Designing a minibinder against a peptide chain release factor-like protein

How can a small helical protein cover greasy side chains while satisfying the charges around them? This site, on a peptide chain release factor-like protein from Phycisphaerae, poses that problem with a largely helical surface that mixes leucines and alanines with acidic and basic residues.

Target sequence: MPYRFLTDAALLAQCRVDHYRGSGPGGQKRNKTSNAVRIVHVASGVLVTATECRSTELNTLHAIRRLRVKMAADLREPIALETFAPPDWFLTIRAGNRIAVSHRHDLYGAAGGLALDLLKATAGSPSAVAANLGVTTTAVIKLLGEEHAWWTAANQIRAETGKKPLTAK

Starting binder, 83 residues: MTELERRAAELAKKYLTQRMAKLPDDFTSQEFLIIALQARDQARAEVPPSEHEEVHDVFFEVYDEIAPFDEIPESVAEAKAAQ

Co-folded model of the target and the binder:
Amino acid sequence: MPYRFLTDAALLAQCRVDHYRGSGPGGQKRNKTSNAVRIVHVASGVLVTATECRSTELNTLHAIRRLRVKMAADLREPIALETFAPPDWFLTIRAGNRIAVSHRHDLYGAAGGLALDLLKATAGSPSAVAANLGVTTTAVIKLLGEEHAWWTAANQIRAETGKKPLTAK
Amino acid sequence: MTELERRAAELAKKYLTQRMAKLPDDFTSQEFLIIALQARDQARAEVPPSEHEEVHDVFFEVYDEIAPFDEIPESVAEAKAAQ
Repeated sequence: MPYRFLTDAALLAQCRVDHYRGSGPGGQKRNKTSNAVRIVHVASGVLVTATECRSTELNTLHAIRRLRVKMAADLREPIALETFAPPDWFLTIRAGNRIAVSHRHDLYGAAGGLALDLLKATAGSPSAVAANLGVTTTAVIKLLGEEHAWWTAANQIRAETGKKPLTAK
Repeated sequence: MTELERRAAELAKKYLTQRMAKLPDDFTSQEFLIIALQARDQARAEVPPSEHEEVHDVFFEVYDEIAPFDEIPESVAEAKAAQ
């Protein structure tokens, strides 16, 4: 997935950024300032918004992070398990048998995306994802639970293979 | 650290100013943010990865001081037209 490893600048350069006044349910205007941001990654069509900050620039930075999270949830890369080995970038965030990545880390979205790609390739098995990454099943579950979008995507993958939804510990 | 903050601010002012000089007269806020993120990455290349979050935070404090936008203009030309 080439988009996961773009710099923030390169990713933003591939986006259309629209500034707007947010509309709530019922079509009402939210406020008079145009600090709300909508970002569309043109090539993939993935779209996010950010409205929580007073600054358009801060909302755009938050939208970039949200875009990476949503791209990891929505875009799948097929994995051939018979030749899979943890990629070098993943090894930089593997600490023993755990995954050491915060939501601010540049590889956060890539980590979530790889976990979901493997979950699909392993027919919805978190323990098989863990084995392929050299980490604990708990580490995989914790990573997928960091973002609602990833948890939802994981449970969609499991439903497609006839498995029950994951339970958080 | 105060010393890391001072160094990060110096790098931010240097690299952001250098890249601003290359922008067209009517640059957009998106174009300005793109060069700011590029300048942040230049500054990050001069420090260990453990310091990258601090560099980011300081960088965008400097950004707020330097950015030529008053409130919410789409570009510098739009801000001038409002005067």

All complexes here are computer models, and all binding outcomes are predictions rather than measurements. Each round makes replacements in the incumbent, the best design so far, and is compared with it.

Round 1. After H56E, does predicted binding go down?

Result: No, it stays level. In binder helix 3, His56 only grazes target Leu61 and Arg104, whereas glutamate forms salt bridges with target Arg65 and Arg104. The binder shifts, and its Leu33 reaches target Glu57. The new ion pairs may only repay the cost of shedding water. The starting design remains the incumbent.

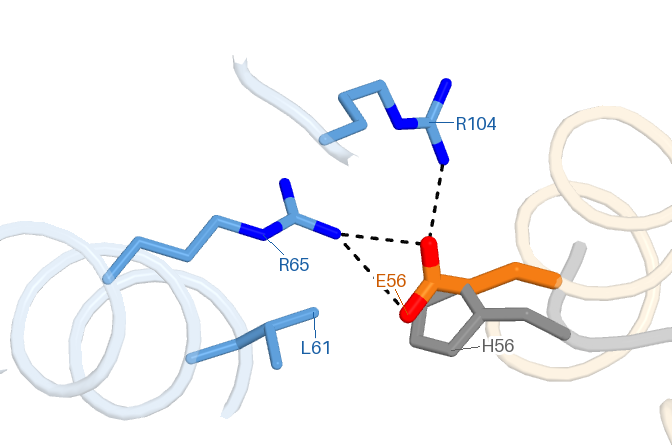
H56E beside target Leu61, Arg65 and Arg104, with the old side chain gray, the new one orange and target residues blue. These views use one predicted model apiece and draw its polar contacts as dashes; some don't hold up in repeat predictions, and the text doesn't count them.

Round 2. Is it true that E53D/D57Y is expected to bind more poorly than the incumbent?

Result: Yes, much more poorly. Binder Glu53 and Asp57, in helix 3, both form salt bridges with target Arg104. Neither the shorter aspartate nor the uncharged tyrosine keeps a steady contact, and the binder moves. Losing this pairing probably explains the drop, though the two replacements cannot be separated. Both are discarded.

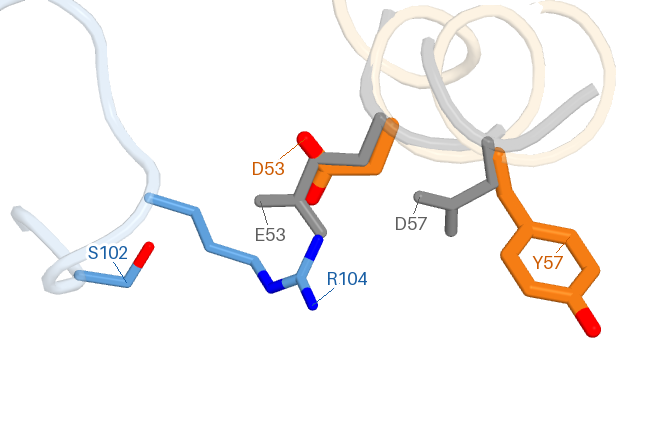
E53D/D57Y with target Ser102 and Arg104.

Round 3. Does L33Q hurt or help modelled binding?

Result: It hurts. Leu33, in binder helix 2, rests against target Leu12 and Thr60. In a shifted complex, glutamine keeps Thr60 and hydrogen-bonds to the backbone of target Glu57, but leaves Leu12. A polar amide seems a poor substitute for leucine on this partly greasy surface, and Leu33 stays.

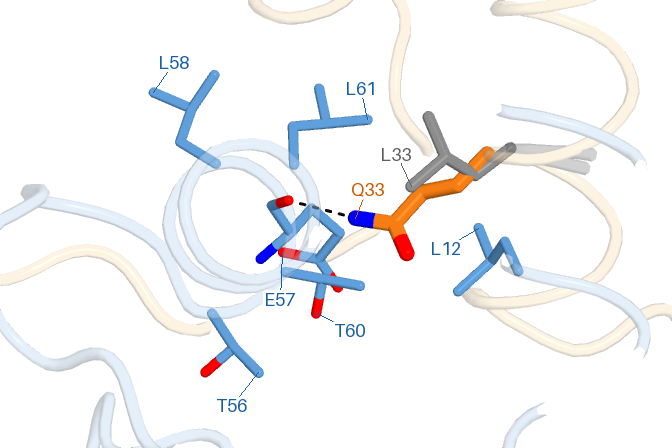
L33Q among target Leu12, Glu57, Thr60 and Leu61.

Round 4. Is L33R/L37K predicted to strengthen or weaken binding?

Result: It is predicted to weaken it greatly. Binder Leu33 covers target Leu12 and Thr60, and Leu37, a turn along the helix, covers target Asp8 and Ala9. The variant has no reliable modelled placement, so its contacts are unknown. Burying two charges in place of leucines is plausibly costly. The incumbent stands.

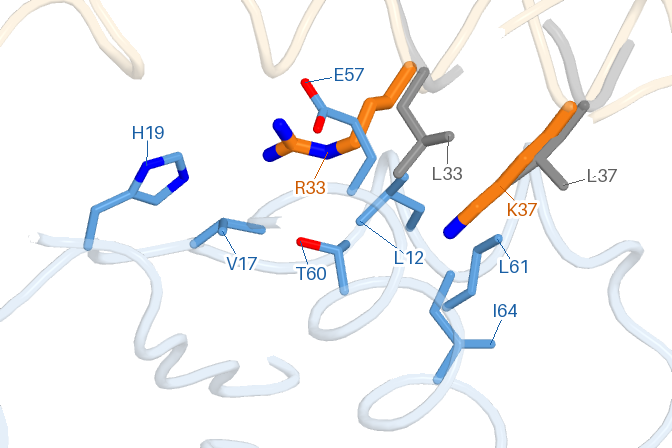
L33R/L37K laid onto the earlier design's pose, near target Leu12, Glu57, Thr60 and Leu61.

Round 5. Does R40K/Y63F make the modelled association less stable?

Result: Yes, far less stable. At binder position 40, in helix 2, lysine retains arginine's salt bridge with target Asp8. At 63, in helix 3, phenylalanine trades tyrosine's contact with target Glu57 for Leu58 and Leu61. The repositioned binder gains links to target Glu57 and Arg54, but its Gln30 loses side-chain contact with target Leu12 and Val17, and its Leu33 leaves Leu12. This round alone cannot apportion the loss, and neither replacement is kept.

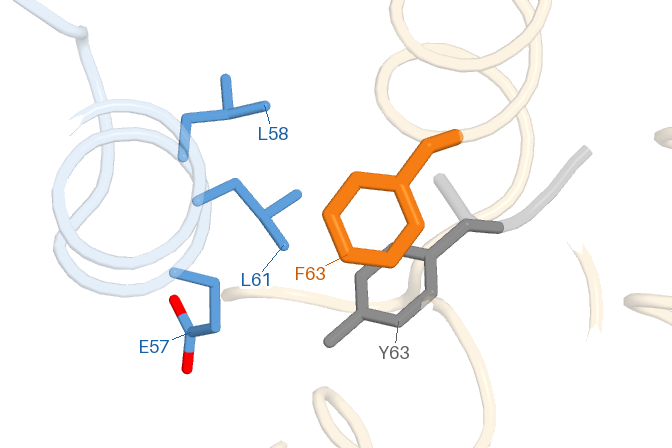
Y63F with target Glu57, Leu58 and Leu61.

Round 6. Does L33V/L37Q leave predicted binding intact?

Result: No, it impairs it severely. The two binder leucines span target Asp8, Ala9, Leu12 and Thr60; with the replacements, no trustworthy arrangement emerges. Valine is shorter and less suited to helices, and glutamine is polar, so either could undermine this nonpolar face. Both leucines remain.

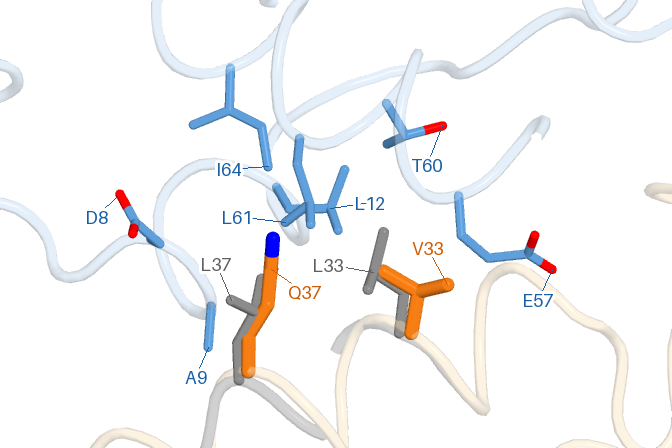
L33V/L37Q overlaid on the earlier design's pose, near target Asp8, Ala9, Leu12 and Thr60.

Round 7. After R40Q/D41N, does computed binding fall?

Result: Yes, sharply. In binder helix 2, Arg40 pairs with target Asp8, while Asp41 merely brushes target Thr7. The variant cannot be placed with confidence. Removing the positive partner for Asp8 is the likelier cause, although this pair does not isolate it. The incumbent is unchanged.

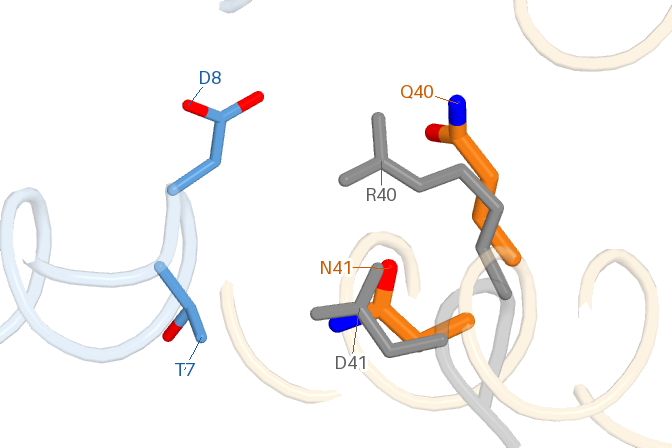
R40Q/D41N beside target Thr7 and Asp8.

Round 8. Is it true that F69S is predicted to bind less well?

Result: No, predicted binding is comparable. Phe69, in a binder loop, only skims target Glu57, and serine makes no lasting contact. The ring apparently contributes little in this design. With no gain, the incumbent keeps it.

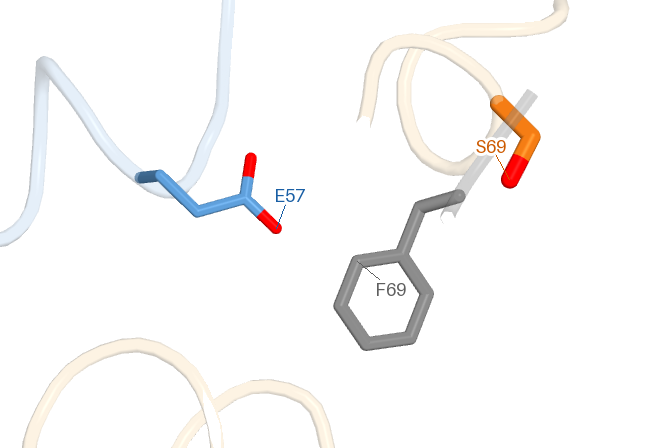
F69S near target Glu57.

Round 9. Does L33N/R44N hurt or help predicted binding?

Result: It hurts. Like glutamine before it, binder Asn33 gives up target Leu12, keeps Thr60 and hydrogen-bonds to the Glu57 backbone. Further along helix 2, Asn44 loses arginine's salt bridge with target Asp106. The binder shifts, its Tyr63 leaving target Glu57 as its Ser29 gains a hydrogen bond there and its Phe60 meets target Leu58 and His62. Either replacement could be responsible, and both are dropped.

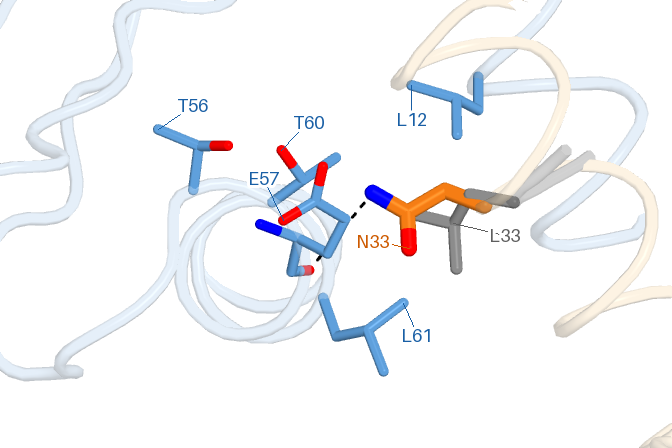
L33N among target Leu12, Glu57, Thr60 and Leu61.

Round 10. Is Q38E predicted to strengthen or weaken binding?

Result: Neither; predicted binding stays about the same. At position 38 in binder helix 2, glutamine and glutamate both lie against target Ala9. Their similar shapes seem to matter more than their charge. Gln38 is retained.

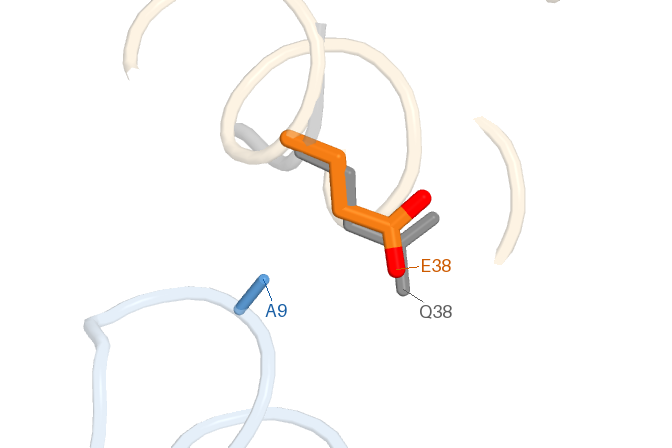
Q38E next to target Ala9.

Round 11. Does R40K alone make the computed association less stable?

Result: Yes, much less stable. The salt bridge to target Asp8 survives, but the binder moves: its Gln30 and Leu33 lose side-chain contact with target Leu12, and Leu33 meets target Glu57. Arginine's longer reach and flat, multiply hydrogen-bonding tip may set a geometry that lysine cannot. This replacement could by itself account for round 5. Arg40 stays.

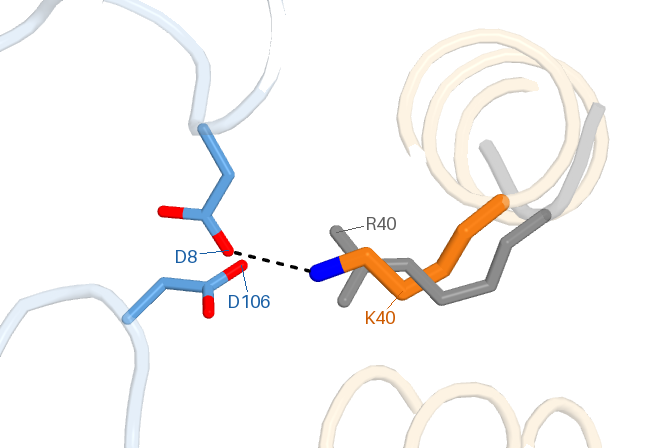
R40K with target Asp8 and Asp106.

Round 12. Does H56A leave modelled binding intact?

Result: No, it impairs it. Alanine loses the light contacts of binder His56 with target Leu61 and Arg104, and the complex rearranges. Since glutamate is tolerated, the position may need a side chain long enough to reach the target. His56 is kept.

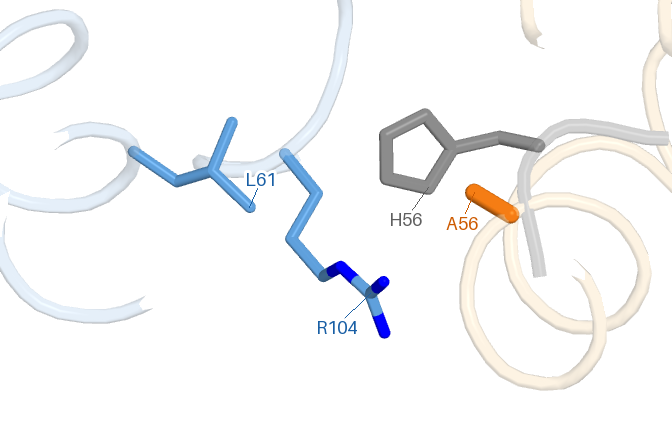
H56A near target Leu61 and Arg104.

Round 13. After L33R/F69L, does predicted binding go down?

Result: Yes, it goes down. Binder Arg33 keeps leucine's contacts with target Leu12 and Thr60, adding a hydrogen bond to His19 and a salt bridge with Glu57. However, the binder shifts, its Gln30 leaves target Val17, and Leu69 loses the faint touch of phenylalanine on target Glu57. As serine is tolerated at 69, suspicion falls on Arg33, whose polar bonds may not repay partial burial. Neither is adopted.

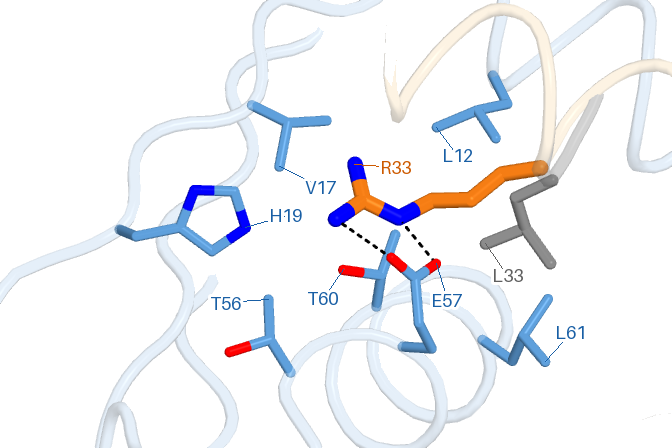
L33R among target Leu12, His19, Glu57 and Thr60.

Round 14. Is it true that Y63Q is expected to bind more poorly?

Result: No, it is expected to bind more strongly. Binder Tyr63 lies against target Glu57, which glutamine scarcely reaches. Elsewhere, binder Phe69 settles against target Thr56 and Glu57, and binder Glu74 meets target His19. Removing the bulky ring may let these later parts of the chain approach. The Y63Q variant becomes the incumbent.

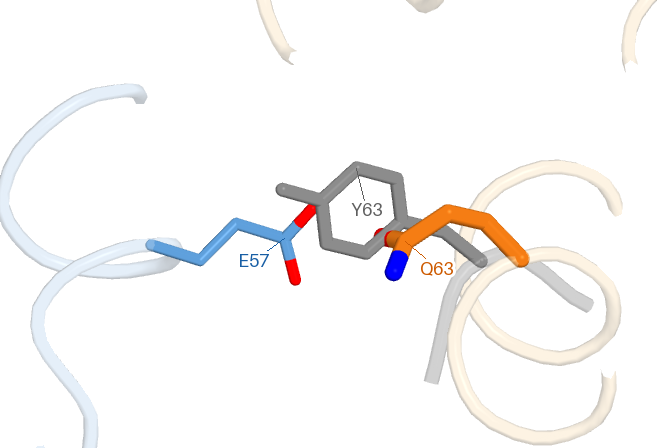
Y63Q beside target Glu57.

Round 15. Does L37F hurt or help computed binding?

Result: It hurts. Phenylalanine keeps the contacts of binder Leu37 with target Asp8 and Ala9 and adds Leu12, Leu61 and Ile64, while binder Leu33 loses target Leu12. The rigid ring may crowd a space that leucine fits, so touching more need not mean fitting better. Leu37 remains.

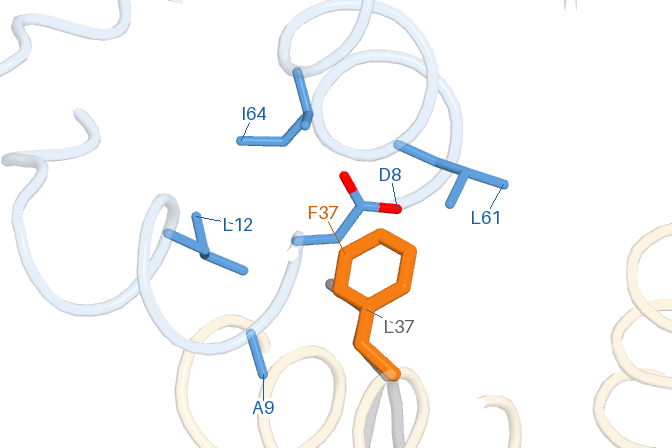
L37F among target Asp8, Ala9, Leu12, Leu61 and Ile64.

Round 16. Is E74P predicted to strengthen or weaken binding?

Result: Neither; the prediction hardly changes. Glu74, in binder helix 4, touches target His19, while proline has no steady partner. That contact appears dispensable. The Y63Q design remains the incumbent.

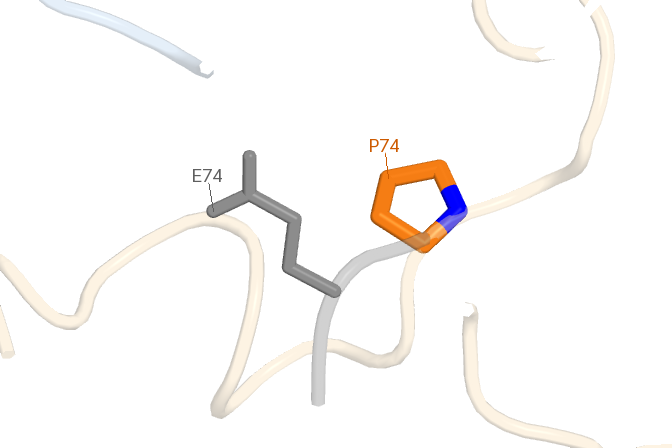
E74P with the old binder laid onto the new pose and no target residue close enough to draw.

Round 17. Does Q30I/I34K make the modelled association less stable?

Result: Yes, far less stable. In binder helix 2, Gln30 hydrogen-bonds to the backbone of target Leu12 and Cys15 and rests against Val17. Isoleucine cannot make those bonds and only grazes target Val17 and Thr60. Binder Lys34 keeps the contact of Ile34 with target Leu12 but loses Ala13. Binder Ser29 gains target Glu57 and binder Leu37 gains target Leu61, while binder Phe69 leaves target Thr56. Lost backbone bonds and a charge on a greasy patch may both contribute. The pair is rejected.

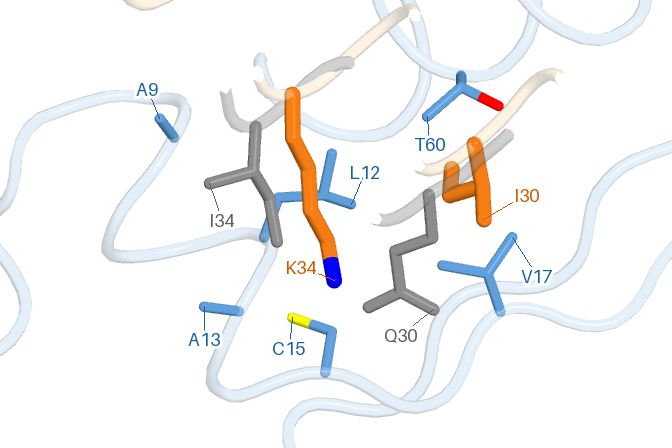
Q30I/I34K with target Leu12, Ala13, Cys15 and Val17.

Round 18. Does E46H/F60W leave predicted binding intact?

Result: Yes, and it improves it. Position 46, in binder helix 2, has no steady target contact before or after. Binder Trp60 lies against target Leu61, as phenylalanine does. Binder Ser29 and Leu33 gain target Glu57, and binder Leu37 gains target Leu61, while contacts of binder Leu33, Phe69 and Glu74 with target Leu12, Thr56 and His19, respectively, disappear. The larger ring may seat the helices better, but its effect is not isolated. Both replacements enter the incumbent.

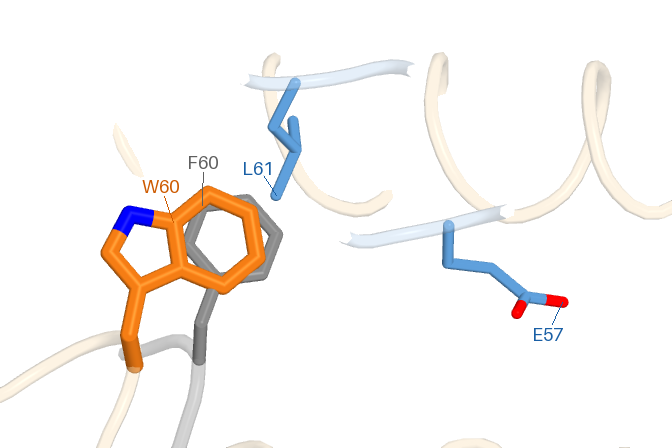
F60W beside target Glu57 and Leu61.

The best design overall is E46H/F60W/Y63Q, with a confidently modelled interface and stronger predicted binding than the start.

Final sequence: MTELERRAAELAKKYLTQRMAKLPDDFTSQEFLIIALQARDQARAHVPPSEHEEVHDVFWEVQDEIAPFDEIPESVAEAKAAQ

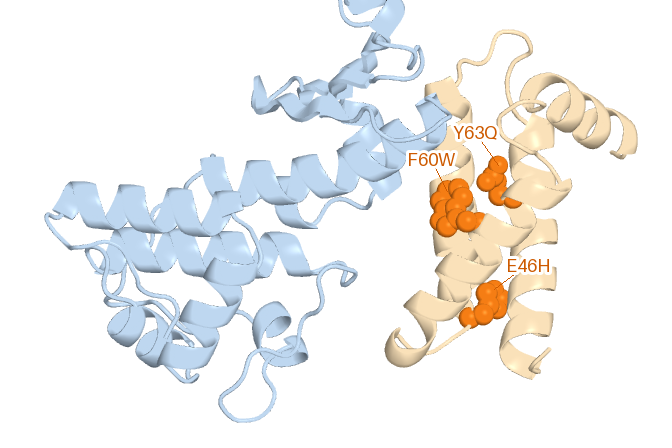
The whole final complex, with the target pale blue, the binder pale orange and side chains that differ from the start as orange spheres.

What does this target want? The predictions favor a nonpolar stripe on binder helix 2, with Leu33, Ile34 and Leu37 covering target Ala9, Leu12, Ala13, Thr60 and Leu61. Beside it, they favor a side chain like Gln30 that can hydrogen-bond to the target backbone. Around this core they favor matched charges: arginine specifically at binder position 40 for target Asp8, and binder Glu53 and Asp57 for target Arg104. Binder Arg44 also pairs with target Asp106, though its worth is not tested alone.

In binder helix 3, the predictions favor an aromatic ring at 60 against target Leu61, glutamine over tyrosine at 63, and histidine or glutamate over alanine at 56. Binder positions 38, 69 and 74 tolerate the single replacements tried. The changes to avoid, on these predictions, are polar or charged residues in the stripe, phenylalanine at 37, lysine at 40 and removal of the acidic partners of target Arg104.